# Side-chain replacements in a minibinder against ribosomal protein bL21c

The target was large ribosomal subunit protein bL21c.

Target sequence: MLYAIIEASGKQLWIEPGFFYDLNRIEANPGDSIFFERVLLVKNNEEILVGNPCLSRVKVEATVLRHLRAKKVLVYKMKPKKGTRLKQGHRQDLTRIMINSIHINNKVVTK

Starting minibinder sequence: GEFTERALERVERELRREYPGNGELLDALFADPRLRRAMLNVLAAMARRDAREIKRRLNELESEMKRKGFDGLIDPVIIELFFVAYNQ

Here is the predicted structure of the unmutated complex.
Amino acid sequence: MLYAIIEASGKQLWIEPGFFYDLNRIEANPGDSIFFERVLLVKNNEEILVGNPCLSRVKVEATVLRHLRAKKVLVYKMKPKKGTRLKQGHRQDLTRIMINSIHINNKVVTK
Amino acid sequence: GEFTERALERVERELRREYPGNGELLDALFADPRLRRAMLNVLAAMARRDAREIKRRLNELESEMKRKGFDGLIDPVIIELFFVAYNQ
């Protein structure tokens, strides 16, 4: 199993090549190739690479698929006592990306 | 320490939430004293941000999990250890 843990927008994300992920809005156009350079860990079966905190010769290639807004998330209604406070959902601007490959020393890692 | 013990409790809680159909396997994993110690050693290394020690402790944990038949949980456990240690 080949995967990486990256840091994007202050969050750590587990990613695998060939899967889609929705991230906080990235300023890029659909079809663009982008690279994530803040890579904290890469695991390829029994091989483990751990960054300190980031792996310096590792990057993750992705393709921007589209921009979207998250569905309205209904924040759970709170009733702290007899009073009721309704909190409307909020929507987050997201970018859907496809993870293409993990690169180590400018070489694509294969399973 | 007490910090790594609390972190391990969070790891167990999150794994049970993520894998609700694997309760018996998770019970066996977290009841095993050697596997618990191996996970605590990883958490301690992560708290120190010592990349060489983290790698060594992860290899030790993986080897012990394989030997005891927990192969299918290796990556879920590693990912969750990392998330708990680095995501607060």
């Amino acid at each position: 199993m080949l995967y990486a843990i990256i840091e994007a927008s202050g969050k750590q994300l587990w990613i695998e090549p060939g899967f889609f992920y929705d991230l906080n809005r990235i300023e890029a156009n659909p079809g663009d190739s982008i690279f994530f350079e803040r890579v904290l860990l890469v695991k390829n079966n029994e091989e483990i690479l751990v960054g300190n905190p980031c792996l310096s010769r590792v990057k993750v290639e992705a393709t921007v698929l589209r921009h979207l807004r998250a569905k309205k998330v209904l924040v759970y209604k709170m009733k702290p006592k007899k009073g009721t406070r309704l909190k409307q959902g909020h929507r987050q601007d997201l970018t859907r990306i496809m993870i293409n490959s993990i690169h180590i020393n400018n070489k694509v890692v294969t399973k | 320490g007490e910090f790594t013990e609390r972190a391990l409790e969070r790891v167990e809680r999150e794994l049970r939430r993520e894998y609700p159909g694997n309760g018996e396997l998770l019970d066996a994993l977290f009841a095993d004293p050697r596997l618990r110690r191996a996970m605590l050693n990883v958490l301690a290394a992560m708290a120190r941000r010592d990349a060489r020690e983290i790698k060594r402790r992860l290899n030790e944990l993986e080897s012990e999990m394989k030997r005891k038949g927990f192969d299918g949980l290796i990556d879920p456990v590693i990912i969750e250890l990392f998330f708990v240690a680095y995501n607060q």

None of these binders was made or tested, and all structures and binding effects described here are computed predictions.

## Round 1: I79L

I79L was expected to weaken the complex with the target, compared with the starting design. In helix 5 of the binder, I79 lay against the target's aromatic strand residues Y3 and W14. With leucine there, the binder could not be placed reliably, so no new contacts could be read. Leucine is as large as isoleucine but branches farther from the backbone, which suggested that shape mattered here as well as hydrophobicity. The starting design remained the current lead.

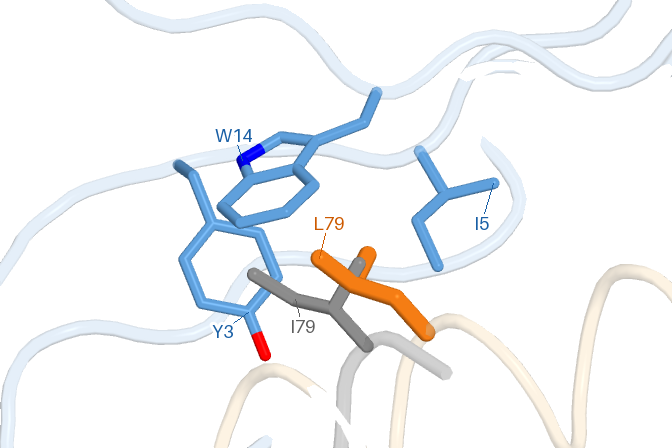
I79L near target residues Y3, I5 and W14, with the old side chain in gray, the new one in orange and the target's residues in blue. These views use one predicted model apiece and draw its polar contacts as dashes; a bond that most other predictions lack is treated as absent in the text.

## Round 2: F83M

F83M seemed to help predicted binding. The binder's F83, also in helix 5, rested on target residues Q12, L13 and W14. Methionine kept these neighbors and also reached the target's I5. Its flexible, unbranched chain probably followed this strand surface more closely than a rigid ring could. F83M was carried forward into the current lead.

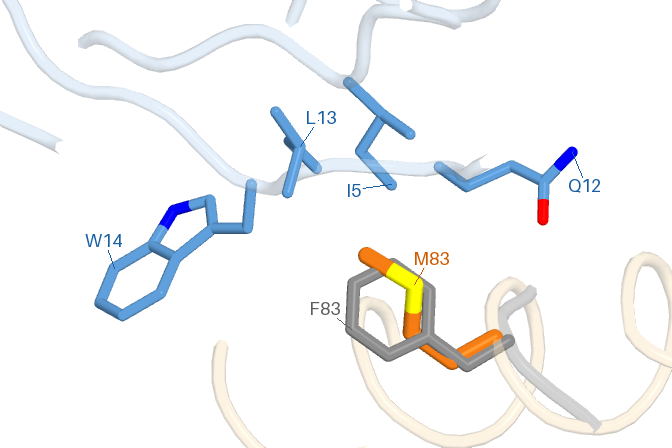
F83M with target residues I5, Q12, L13 and W14.

## Round 3: D75E

According to the prediction, D75E made the binder worse at holding the target. D75 in binder helix 5 touched the target's M1 and Y3, hydrogen-bonded to Y3 and formed a salt bridge with the target's K43. The glutamate variant gave no trustworthy bound arrangement. Since the charge was unchanged, the extra methylene may have carried the carboxylate past the spot where it could serve both polar partners. D75 was kept.

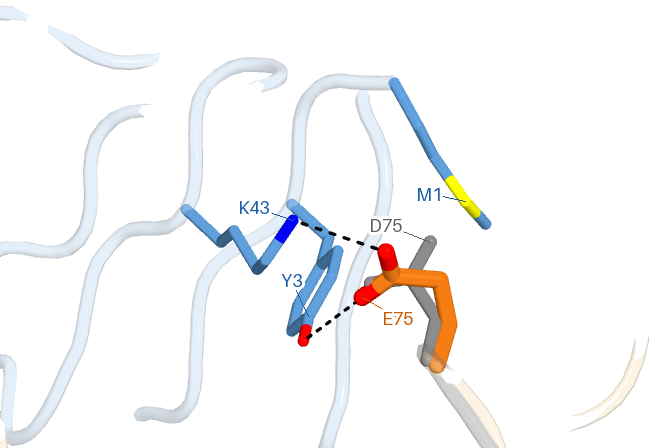
D75E with target residues M1, Y3 and K43.

## Round 4: Y86R

The modelled interaction of the Y86R variant had about the same strength as that of the current lead. Y86, in binder helix 5, leaned on the target's Q12, and arginine did likewise. In this design, a long charged side chain could apparently supply that contact as well as an aromatic one. The replacement was not adopted.

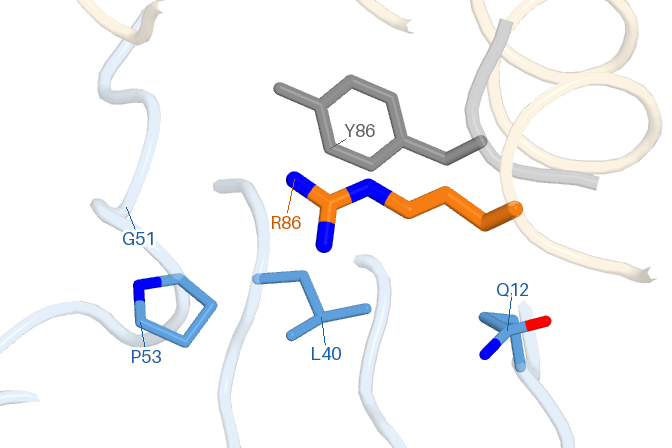
Y86R with target residues Q12, L40, G51 and P53.

## Round 5: P76K

With P76K, the predicted interaction was reinforced. Neither proline nor lysine at this helix 5 position of the binder made lasting contact with the target, so the contacts did not explain the gain. Proline lacks a backbone amide hydrogen and restricts backbone geometry, and removing it may have helped the helix present the neighboring D75 and I79. P76K joined F83M in the current lead.

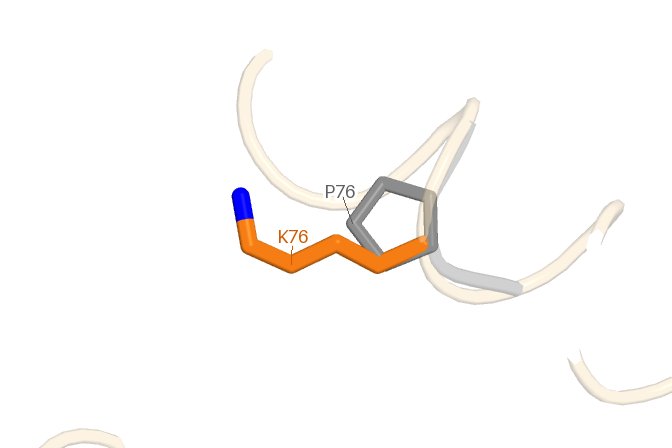
P76K, with no target residue close enough to be drawn.

## Round 6: F82V

When F82V was introduced, the computed verdict for binding was improvement. In the current lead, F82 of binder helix 5 covered the target's I5, L40 and L41. Valine held on to I5 and L41 but gave up L40. Meanwhile the binder's Y86, one helical turn along, gained contacts with both I5 and L40. The smaller side chain seemed to have made room for the tyrosine to settle onto this hydrophobic patch. F82V was carried forward alongside P76K and F83M.

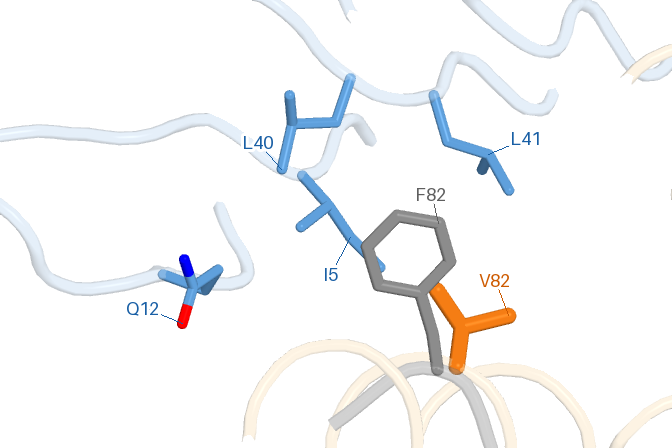
F82V with target residues I5, Q12, L40 and L41.

## Round 7: K55A

K55A was expected to leave the strength of the complex about unchanged. K55, in binder helix 4, only grazed the target's I48 and V50, and so did alanine, suggesting that the long side chain contributed little. Elsewhere, the binder's K66 lost its close packing against the target's E46, at no evident cost. The current lead kept K55.

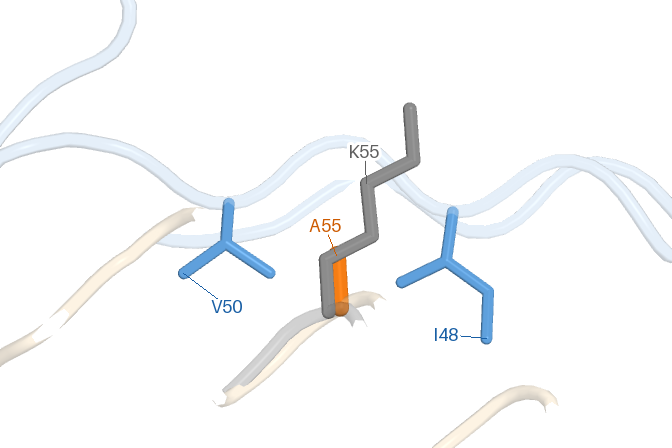
K55A with target residues I48 and V50.

## Round 8: E62L

E62L seemed to hurt predicted binding. E62 in binder helix 4 formed a salt bridge with the target's K43, although it also sat near the like charge of the target's E46. Leucine removed both interactions and only skimmed target residues K43, E46 and I48. The binder's K66 also lost its packing against E46, and its Y86 lost the target's I5. The salt bridge was probably worth more than any relief from repulsion, and E62 stayed.

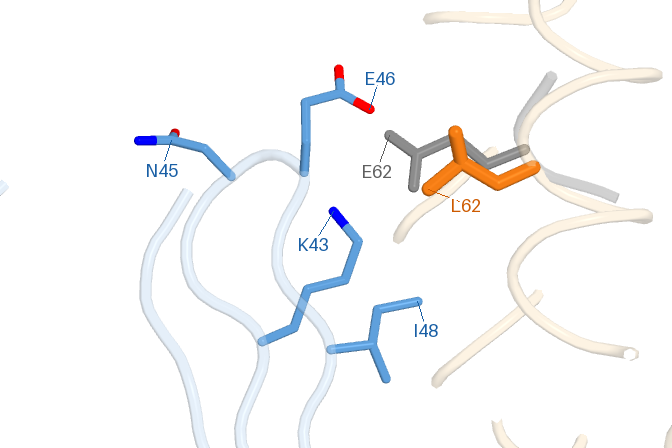
E62L with target residues K43, N45, E46 and I48.

## Round 9: I54V

According to the prediction, I54V made the binder no better or worse at holding the target. I54 in binder helix 4 sat against the target's V50, and valine preserved that contact despite being one carbon smaller. The binder's Y86 gained a hydrogen bond to the backbone of the target's L40, without a net benefit. Either branched hydrophobic residue appeared adequate, and the current lead retained I54.

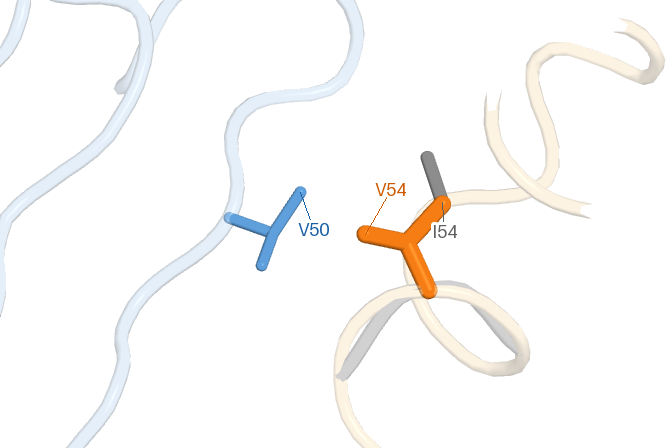
I54V with target residue V50.

## Round 10: Y86R

The modelled interaction of the Y86R variant, now built on a lead containing P76K and F82V, lost a great deal of strength. The binder's Y86 had come to span the target's I5, Q12 and L40. Arginine kept Q12 and L40 and hydrogen-bonded to the backbone of the target's P53, but lost I5. Further losses were the packing of binder V82 against target L41, binder M83 against target I5, and binder K66 against target E46.

The same replacement had been neutral in round 4, when the tyrosine's only partner was Q12. Since F82V, the ring had apparently become part of a hydrophobic cluster that arginine could not sustain. Y86 was kept.

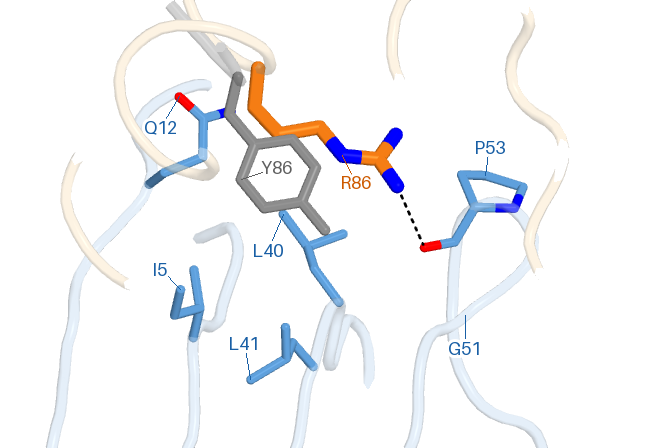
Y86R with target residues I5, Q12, L40, L41, G51 and P53.

## Round 11: E62D

With E62D, the predicted interaction was undermined. Like glutamate, aspartate at this helix 4 position formed a salt bridge with the target's K43 and lay near the target's E46. The visible difference was that the binder's K66 no longer nestled against E46, but that had also happened harmlessly with K55A, so the contacts did not fully explain the loss. Taken with E62L, the result suggested that the site needed glutamate's reach as well as its charge. E62 stayed.

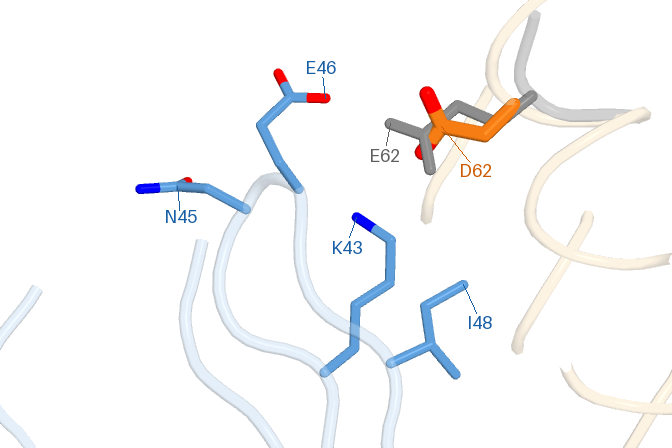
E62D with target residues K43, N45, E46 and I48.

## Round 12: I78V

When I78V was introduced, the computed verdict for binding was impairment. I78 in binder helix 5 pressed against the target's K43, whereas valine only brushed K43 and the target's Y3. The binder's D75 also lost its hydrogen bond to Y3. Isoleucine's extra carbon probably filled space beside the lysine and steadied the nearby polar contacts. Thus a trim that was tolerated at binder position 54 was costly here, and I78 was retained.

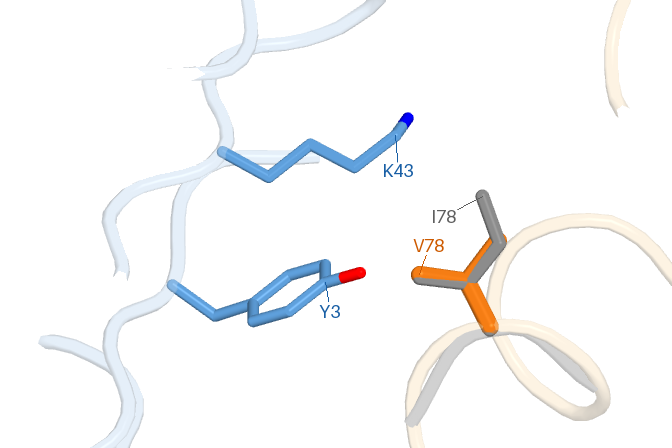
I78V with target residues Y3 and K43.

## Round 13: K55R

K55R was expected to leave the complex about as strong as that of the current lead. Where the lysine in binder helix 4 had made only glancing contact with the target's I48 and V50, arginine formed a hydrogen bond to the backbone of I48. A bond at the edge of an interface competes with water, which might explain why it added so little. As with alanine, the position seemed permissive, and K55 stayed.

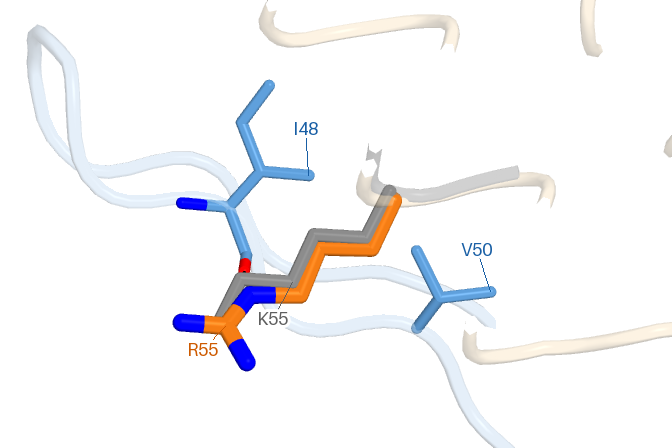
K55R with target residues I48 and V50.

## Round 14: L58F

L58F seemed to hurt predicted binding severely. L58 in binder helix 4 rested on the target's I48. Phenylalanine still touched I48, but other contacts shifted: the binder's E62 was no longer near the target's E46, the binder's K66 lost its packing against E46, and the binder's Y86 lost the target's I5. The bulky ring may have wedged helix 4 away from the target and disturbed the seating of helix 5. L58 was kept.

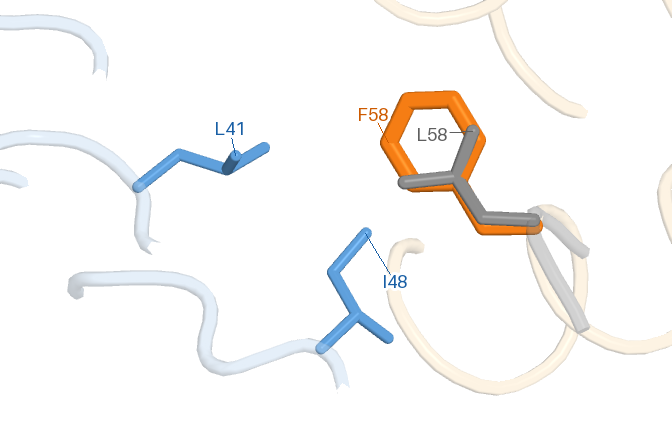
L58F with target residues L41 and I48.

## Round 15: K66W

According to the prediction, K66W made the binder worse at holding the target. K66 in binder helix 4 lay along the target's loop residue E46 and formed a salt bridge with it. Tryptophan found no consistent partner on the target, and the binder's E62 no longer sat close to E46. A large neutral ring was presumably a poor substitute for a positive charge facing an acidic loop. The current lead kept K66.

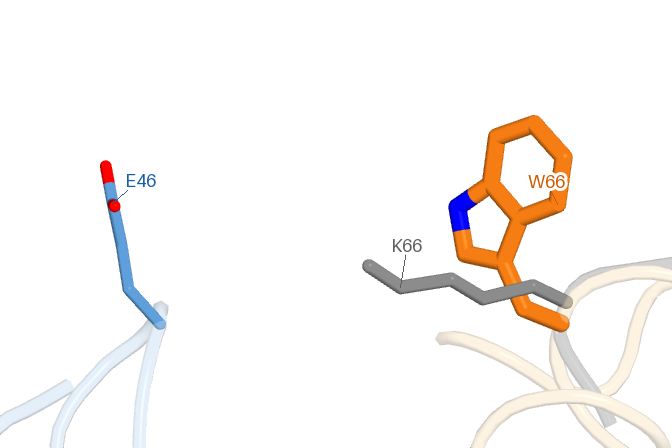
K66W with target residue E46.

## Round 16: D75F

The modelled interaction of the D75F variant was far weaker than that of the current lead. The binding geometry was too uncertain for any new contacts to be assigned. Phenylalanine could reproduce neither aspartate's hydrogen bond to the target's Y3 nor its salt bridge with the target's K43, and it added considerable bulk. Together with D75E, this pointed to a need for a short, acidic side chain at this helix 5 position. D75 stayed.

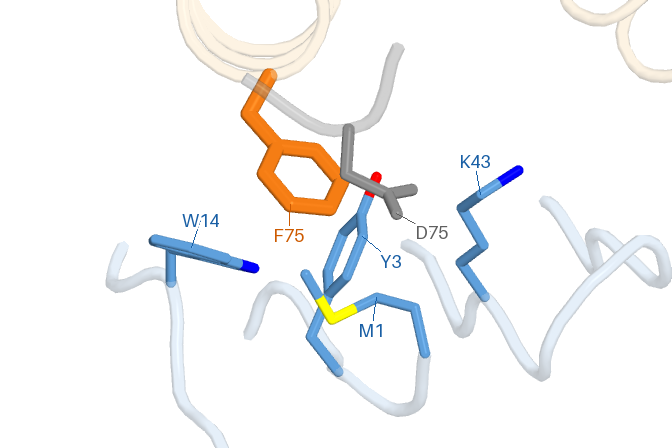
D75F with target residues M1, Y3, W14 and K43.

## Round 17: K66E

With K66E, the predicted interaction was strongly undermined. The salt bridge from binder helix 4 to the target's E46 gave way to a pairing of two negative charges, and the binder's E62 was no longer close to E46. The penalty exceeded that of K66W, consistent with tryptophan merely removing an attraction while glutamate also added repulsion. The replacement was not adopted.

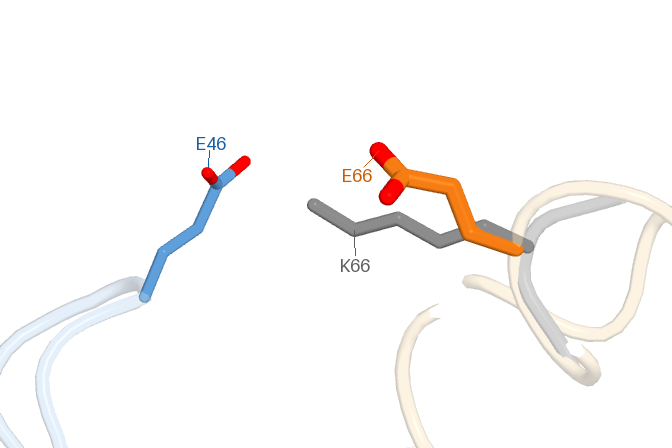
K66E with target residue E46.

## The final design: P76K+F82V+F83M

The best design overall carried P76K+F82V+F83M, all in helix 5. It was predicted to bind far better than the starting design, and its interface was modelled with confidence.

Final minibinder sequence: GEFTERALERVERELRREYPGNGELLDALFADPRLRRAMLNVLAAMARRDAREIKRRLNELESEMKRKGFDGLIDKVIIELVMVAYNQ

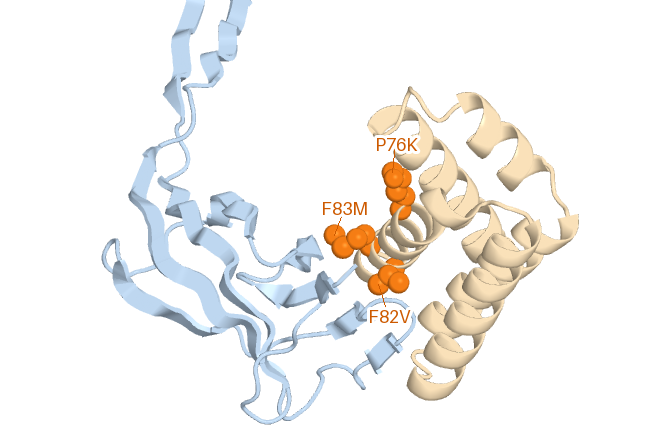
The whole final complex, with the target in pale blue, the binder in pale orange and the side chains that differ from the start as orange spheres.

## What this target wants from a binder

The predictions favored closely fitted, largely hydrophobic side chains on binder helix 5, laid across the target's strands. These were I79 against target Y3 and W14, a small V82 against target I5 and L41, a flexible M83 against target I5, Q12 and L13, and an aromatic Y86 against target I5, Q12 and L40. Positions 82 and 86 were best considered together, since the tyrosine reached the hydrophobic patch once its neighbor had shrunk. On helix 4, the binder's L58 suited target I48, while either isoleucine or valine at binder position 54 suited target V50.

The predictions also favored charges of the right sign and reach. The target's K43 was best met by a short aspartate at binder position 75, which also bonded to target Y3, a longer glutamate at 62 and an isoleucine alongside at 78. The target's E46 called for a positive partner, supplied by the binder's K66. Away from direct contact, lysine was preferred to proline at binder position 76, and position 55 at the rim tolerated alanine, lysine or arginine.

The most costly changes in the predictions were an aromatic ring at binder position 58 or 75, an acid at 66, and arginine at 86 once the tyrosine had joined the hydrophobic cluster. Removing the charge at 62 or 66 was also disfavored, as were the seemingly conservative I79L, D75E, E62D and I78V.